# Designing a minibinder against CooA

Target, the putative Crp family transcriptional regulator CooA from Burkholderiales: MHPHAAAFVGLPTPAPAPAAPPAGFVPRRLARGQVLCAPGDGRNLVFFVASGRLRVHLAGTNRELTLAFLEPGDVYSTHSPAWVTAAAASTVWTIDTRAFLQRLSDDPALLPPVMAVLGRLLTGAVGLVEDLAFREVPSRLARFVLGLAQRRGERSGEALLLPLDLSFEDIASLLGSTRQTVSALVSQWQREGLLERRGRRCLRIPSAQALQALEAIAGRREPGEASPGRRTAAAPRAHSASCPSTRSRLP

Starting binder, 66 residues: MRARRVRRRLERFRRRYRRMQSSSSSASSESKSLIRFLFSSYMDLLTMVIQLLRYLLNNDDDDDDR

Folding the sequences together gives this model.
Amino acid sequence: MHPHAAAFVGLPTPAPAPAAPPAGFVPRRLARGQVLCAPGDGRNLVFFVASGRLRVHLAGTNRELTLAFLEPGDVYSTHSPAWVTAAAASTVWTIDTRAFLQRLSDDPALLPPVMAVLGRLLTGAVGLVEDLAFREVPSRLARFVLGLAQRRGERSGEALLLPLDLSFEDIASLLGSTRQTVSALVSQWQREGLLERRGRRCLRIPSAQALQALEAIAGRREPGEASPGRRTAAAPRAHSASCPSTRSRLP
Amino acid sequence: MRARRVRRRLERFRRRYRRMQSSSSSASSESKSLIRFLFSSYMDLLTMVIQLLRYLLNNDDDDDDR
């Protein structure tokens, strides 16, 4: 079962349209692009995503990094060193952190599902560290494409069709790269027969050979990746195991 | 060297994460302090990782012009 905190802290099921918030929670509506919290926010609230989608992100000097998209049923904190911005029109339910912890104390069976959501976010963030530290952008992009193929790929003969609801700018922020770099790589891979753009919102891996080539690129690491520190089985996989934004926006 | 610094920080993170997981599996009848400890520990660990991501984002690809 999905360890959605909403189902386990007495909220309505995360799949349906949001009902009224439970007692103690304050609803807050966010327009697309609206900032829920910024780094150094003094308020210490826990929030649940009731509908829509939020983006947890960092700004660098020349690029952004998206750590995660938060989907309905996900939980996070406003007291965080990251930006949280609505990626679509959203409703969140907020509660004071102290009051939230009291609720978990009153029903300890709710703790493991909440910790599972936070753990998933944490392992995703560690995966990004490994990507940025030990992989070049082609490897990161190949890993993104293969992850998309695994989650949403549709076979068509030998080919895989990959619905993509993200712009190249969105993809770049997931990889810690730039739109220009991602666009150039996709164009290069199209010329090499590894990847094809199908319309505005779909990619295609045309053959088993192309898939093998992408797997080889995805497996590249900088020297020292096999350090004694051993990547644990729990080592986080890349950000947004749940497809980021799912908006199909190929520029 | 940047890779060595990252490896050390990841190793520290993994040790703390294992200790936290250890604590979470030993359930206790005094659950209030355990719950506060686990939530705080997860948030602290996440903060560590986010700070490391900031460092990497600003120092990517042998760019030491900051």

The target site is a largely hydrophobic helical surface from Phe100 to Phe134, flanked by strands and loops carrying Leu58, Leu65, Leu67, Tyr76 and Pro81. The binder's helix 2 runs along it, while helix 1 covers the stretch from target Leu122 to Phe134. Every structure and binding effect here is computed, not measured. Mutations are always on the binder, and each design builds on the running best, initially the starting sequence.

## The middle of helix 2

The first design combines E11R, Y42Q and M43S. Binder Glu11 has no stable contact, Tyr42 lies against target Met115, Leu118, Gly119 and Leu122, and Met43 touches target Ser77. The predicted hold on the target is much weaker. Gln42 keeps only Met115 and Leu118, while Arg11 and Ser43 have no lasting partner. Shrinking two neighbors together may leave too little packing, but neither can be singled out.

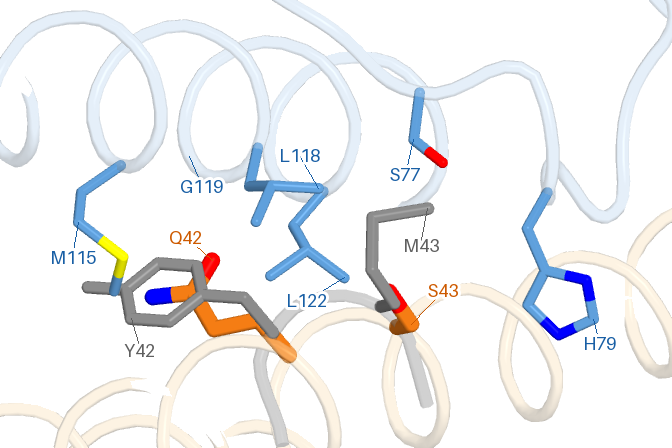
Y42Q and M43S near target Ser77, Met115, Leu118 and Leu122, with old side chains gray, new ones orange and target residues blue. The close-ups each come from a single predicted structure, whose polar contacts are dashed; the text follows the consensus of the predictions, so the two can differ.

Next come R7Q, Y42L and L52F. Besides Tyr42, these replace binder Arg7, on target Phe134, and Leu52, on target Val129. Predicted affinity drops sharply. Leu42 retains most of the tyrosine's partners and Phe52 keeps Val129, but Gln7, Val6 and Leu10 of the binder all lose their contacts. Helix 1 loosening is a plausible explanation.

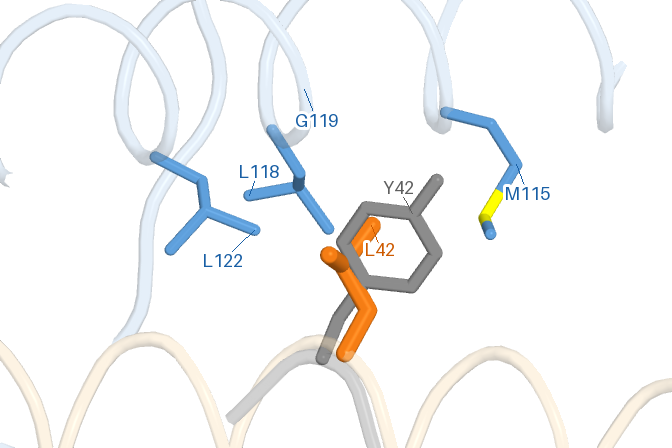
Y42L beside target Met115, Leu118, Gly119 and Leu122.

E11D, Y42F and L53F alter the same two positions, 11 and 42, plus binder Leu53, which sits among target Leu65, Leu67, Leu128 and Val129. This binder is predicted to grip far less firmly than the running best. No reliable pose emerges, so there are no contacts to read. A rigid ring may fit poorly into that aliphatic pocket.

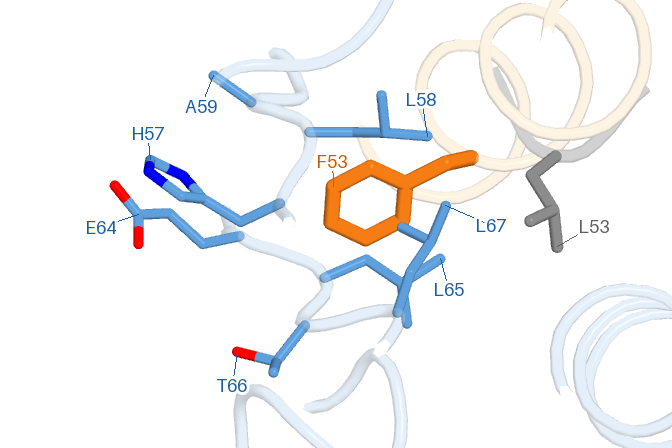
L53F, laid onto the earlier design's pose, near target Leu58, Leu65 and Leu67.

## The far end of helix 1 and the length of helix 2

S24Y changes a binder serine that has no regular contact with the target. Predicted binding is higher, and this becomes the running best. Tyr24 grazes target Leu111 and Pro112, and binder Glu30 now meets target Pro108. The ring probably starts to cover a hydrophobic patch that serine cannot reach, although the contact is light.

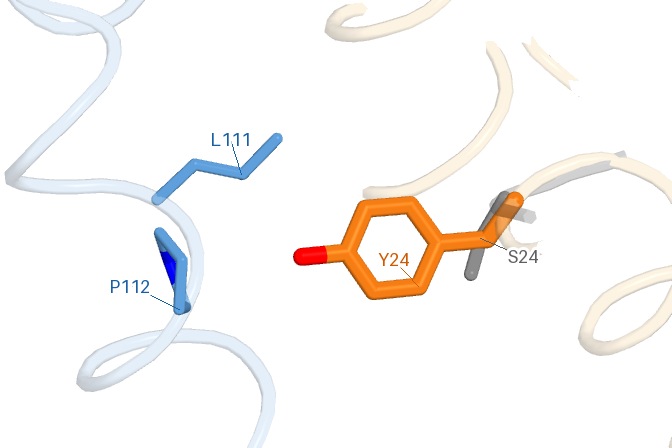
S24Y beside target Leu111 and Pro112.

Then come R7A, M43Y and L53D. In the running best, binder Arg7 touches target Phe134 and forms a salt bridge with target Glu225, while Met43 and Leu53 keep their original partners. Computed affinity decreases greatly, with no dependable pose. Burying a carboxylate among leucines is costly, so Asp53 is a natural suspect, though the other mutations may contribute.

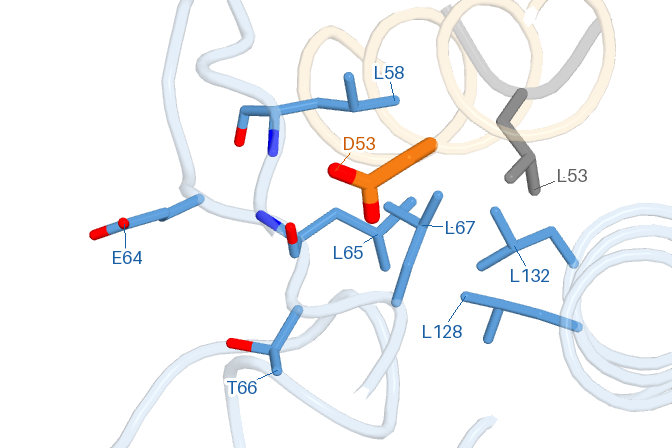
L53D, laid onto the earlier design's pose, near target Leu65, Leu67 and Leu128.

K32G removes a binder lysine that hydrogen bonds to target Gln102 and rests on Ser105. The modelled hold is essentially unchanged, so the running best stays. Gly32 only brushes Ser105. The hydrogen bond seems worth little, as is common where water can replace a partner.

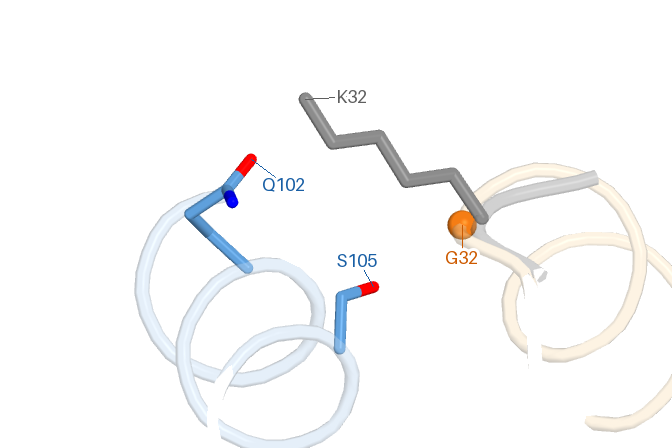
K32G beside target Gln102 and Ser105.

R7K, F39K and L56N change binder Arg7 and two hydrophobic residues: Phe39, on target Val46, Thr97, Leu101 and Leu118, and Leu56, on target Val129, Leu132 and Ala133. Predicted affinity falls steeply, and the pose is uncertain. Lys7 preserves the charge, so the likelier cost is putting polar groups on two greasy patches.

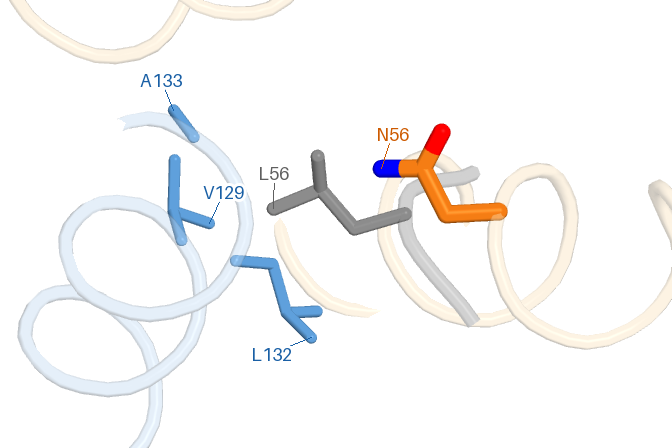
L56N near target Val129, Leu132 and Ala133.

K32L, L56H and D65N revisit binder Lys32 and Leu56, with the contacts just described, and add Asp65, which has none. The predicted grip is far looser than the running best's. Leu32 lies against target Leu101, Gln102 and Ser105, and Asn65 stays free. His56 gives up all three of the leucine's partners and merely skims target Arg63, which probably explains much of the loss.

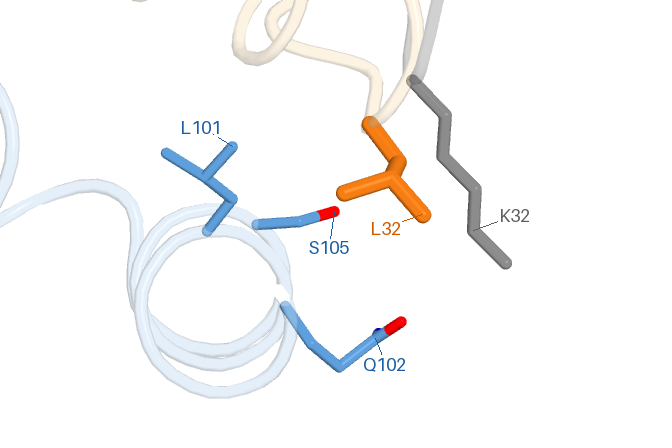
K32L beside target Leu101, Gln102 and Ser105.

## Helix 2 and the binder's tail

L46P, D60E and D61F replace binder Leu46, on target Tyr76 and Leu122, Asp60, salt-bridged to target Arg63, and Asp61, on target Asn62. Predicted binding is much lower, and the binder cannot be placed with confidence. Proline lacks the backbone NH that a helix needs, so it may disrupt helix 2, whatever the tail mutations do.

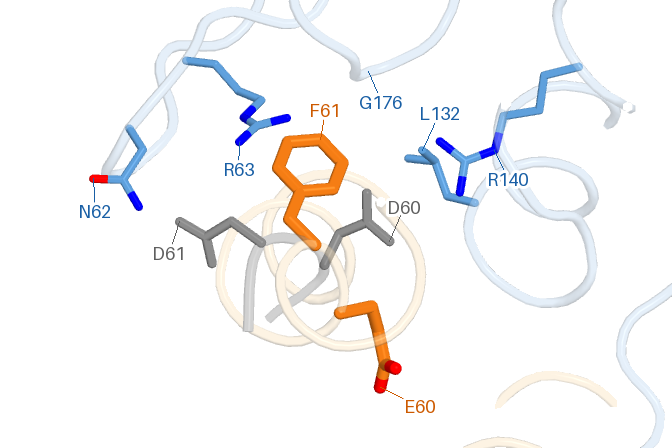
D60E and D61F near target Asn62, Arg63 and Leu132.

With R2Q, L53W and D64Y, the old binder residues are Arg2, which grazes target Leu132, Leu53 in its pocket, and Asp64, which is free. Computed affinity decreases relative to the running best, and the pose shifts. Gln2 and Tyr64 make no stable contact. Trp53 leaves target Leu67, Leu128 and Val129, lying instead on Leu58, Arg63, Glu64, Leu65 and Gly176 and hydrogen bonding to the Ala59 backbone. The indole seems too large for the original seat.

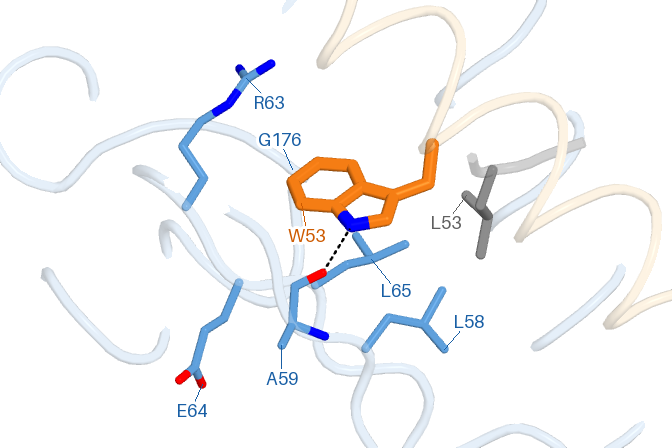
L53W, with the old binder laid onto the new pose, near target Leu58, Ala59, Arg63 and Leu65.

## The connecting loop and the patches along helix 2

A27W, I35A and R36V come together. Binder Ala27 is a loop residue with no contact, Ile35 rests on target Leu104 and Ser105, and Arg36 just reaches target Leu101. The predicted hold is stronger, and all three are carried forward. Trp27 covers target Pro108, Leu111 and Pro112, Val36 settles on Leu101, and Ala35 sits lightly by Leu104, Pro108 and Leu111. Binder Tyr24 also gains target Met115. Trimming position 35 may make room for the tryptophan, but the credit belongs to the set.

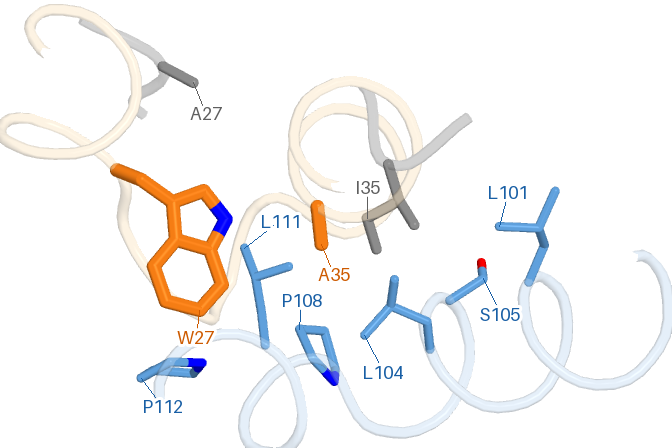
A27W and I35A near target Leu104, Pro108, Leu111 and Pro112.

L46T alone changes the binder leucine now lying against target Tyr76, Leu121 and Leu122. Predicted affinity goes down. Thr46 keeps only Tyr76. Being shorter, more polar and less comfortable in a helix, threonine probably leaves this hydrophobic space underfilled.

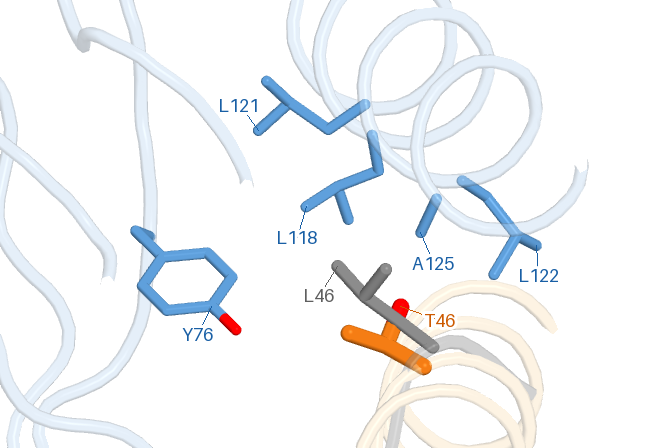
L46T beside target Tyr76, Leu121 and Leu122.

L57F replaces a binder leucine that touches target Leu58, Ala59, Gly60, Arg63 and Leu65. The result is predicted to grip about as firmly as the running best and is not kept. Phe57 adds target Glu64, Leu132 and Gly176, but binder Ile50 loses target Leu58 and binder Leu53 trades target Ala125 for Leu58. Gains and losses may simply cancel.

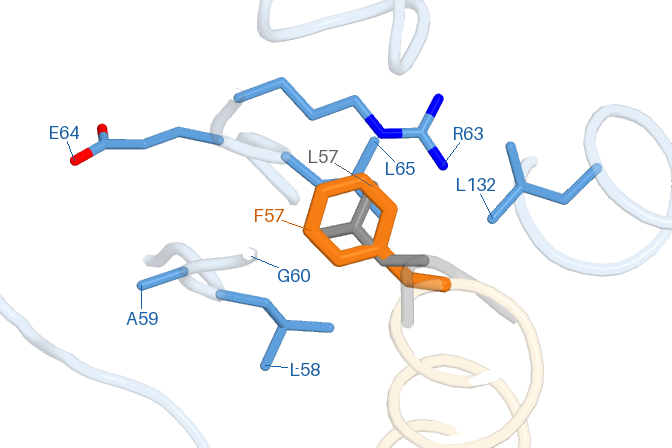
L57F near target Leu58, Arg63, Glu64, Leu65 and Leu132.

E30G changes a binder loop residue that by now has no lasting target contact. Predicted binding is steady, and the running best stands. Gly30 makes no contact either, consistent with a position that mostly faces solvent.

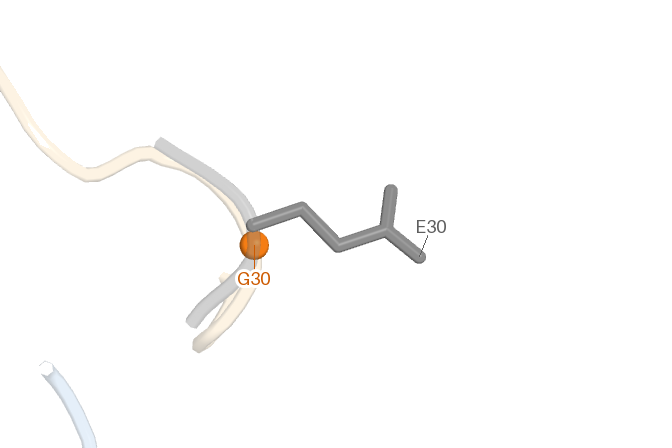
E30G, with no target residue close enough to draw.

## The helix 2 face and the binder's two ends

K32G, Y42Q and T47N replace binder Lys32, on target Ser105, Tyr42, on target Met115, Leu118 and Leu122, and Thr47, on target Pro81. Computed affinity increases, making this the running best. Gly32 lies lightly against target Leu104, Ser105 and Pro108, Gln42 keeps Met115 and Leu118, and Asn47 keeps Pro81. Binder Ala35 sits more firmly on target Leu104 and Leu111, and binder Met20 reaches Met115.

Closer seating near the loop may help, but the contacts do not identify a cause. K32G was neutral alone and Y42Q appeared in a much poorer design, so their effects may depend on the surrounding sequence. Tyrosine is evidently not required at 42.

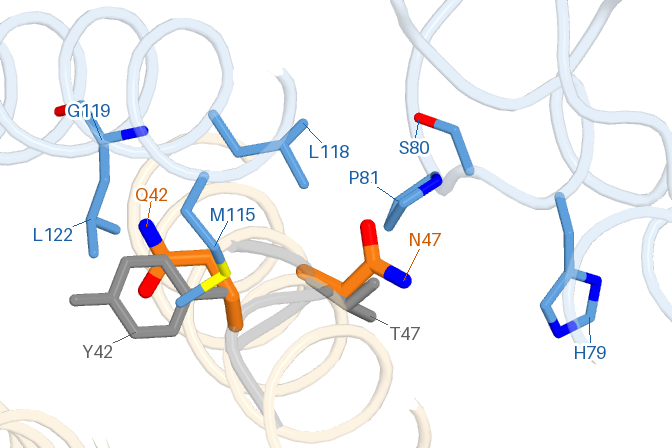
Y42Q and T47N near target Pro81, Met115, Leu118 and Leu122.

A3K, L57F and D63R change binder Ala3, which skims target Phe134, Leu57, still by target Leu58 and Leu65, and Asp63, which is free. The predicted hold is about the same, so none is kept. Lys3 rests on Phe134 and forms a salt bridge with target Glu222, while Arg63 of the binder finds no partner. Phe57 again spreads further as binder Ile50 and Leu53 each lose a contact, suggesting another even trade.

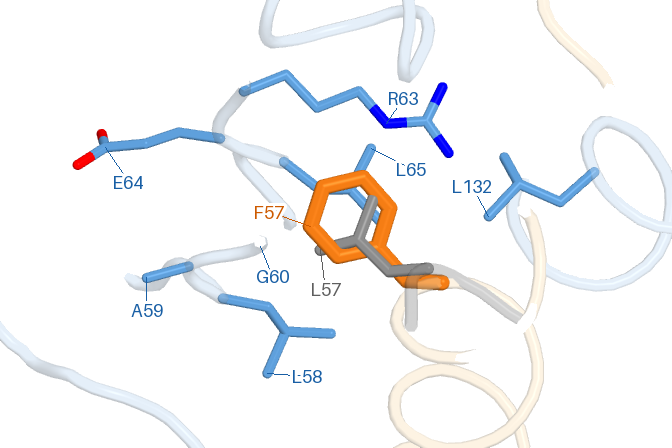
L57F near target Leu58, Gly60, Arg63, Leu65 and Leu132.

A3K, E30G and D61I pair the same Ala3 change with mutations at binder Glu30 and Asp61, both currently without contacts. Predicted affinity stays flat, and the running best is retained. Lys3 again bridges to target Glu222, Gly30 brushes target Pro108, and Ile61 grazes target Ala133, which binder Leu56 loses. These peripheral contacts are probably too exposed to add much.

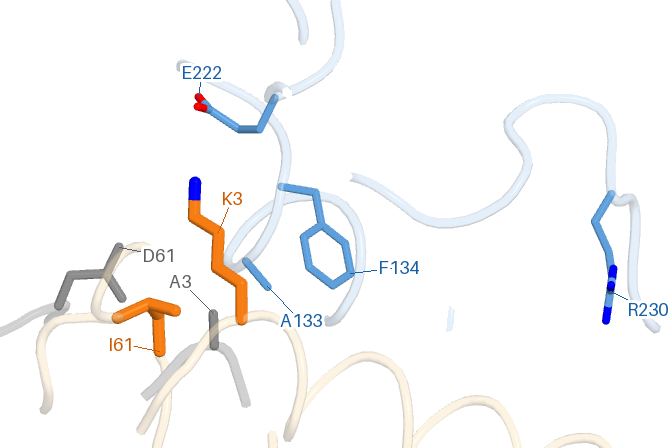
A3K and D61I near target Ala133, Phe134 and Glu222.

## The whole interface

The best design carries S24Y, A27W, K32G, I35A, R36V, Y42Q and T47N. It is predicted to bind far better than the start, with a confidently modelled interface.

Its sequence: MRARRVRRRLERFRRRYRRMQSSYSSWSSESGSLAVFLFSSQMDLLNMVIQLLRYLLNNDDDDDDR

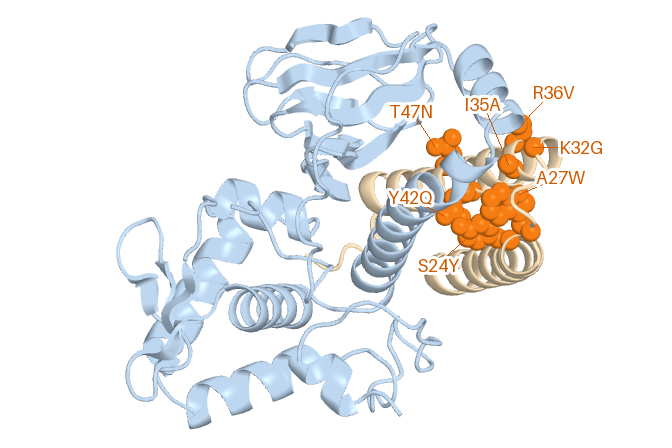
The final complex, with the target pale blue, the binder pale orange and side chains that differ from the start as orange spheres.

The predictions favor a continuous hydrophobic face on helix 2: Phe39 against target Phe100, Leu101 and Leu118, Leu46 against target Tyr76, Leu121 and Leu122, Leu53 between target Leu65, Leu67 and Leu128, and Leu56 on target Val129, Leu132 and Ala133. Only position 46 is tested alone, so the case for the others rests on combined mutations. On helix 1, the best design keeps Val6, Arg7 and Leu10 over target Val129, Ala133 and Phe134.

They also favor aromatic cover of target Pro108, Leu111, Pro112 and Met115, from Tyr24 and Trp27, with small residues nearby at 32, 35 and 36. Position 42 can take glutamine in this setting, 57 accepts leucine or phenylalanine, and 30 tolerates glycine.

The changes to avoid, by these predictions, are polar or charged residues in the hydrophobic face, proline within helix 2 and large rings at 53. An extra salt bridge at the rim brings no evident gain.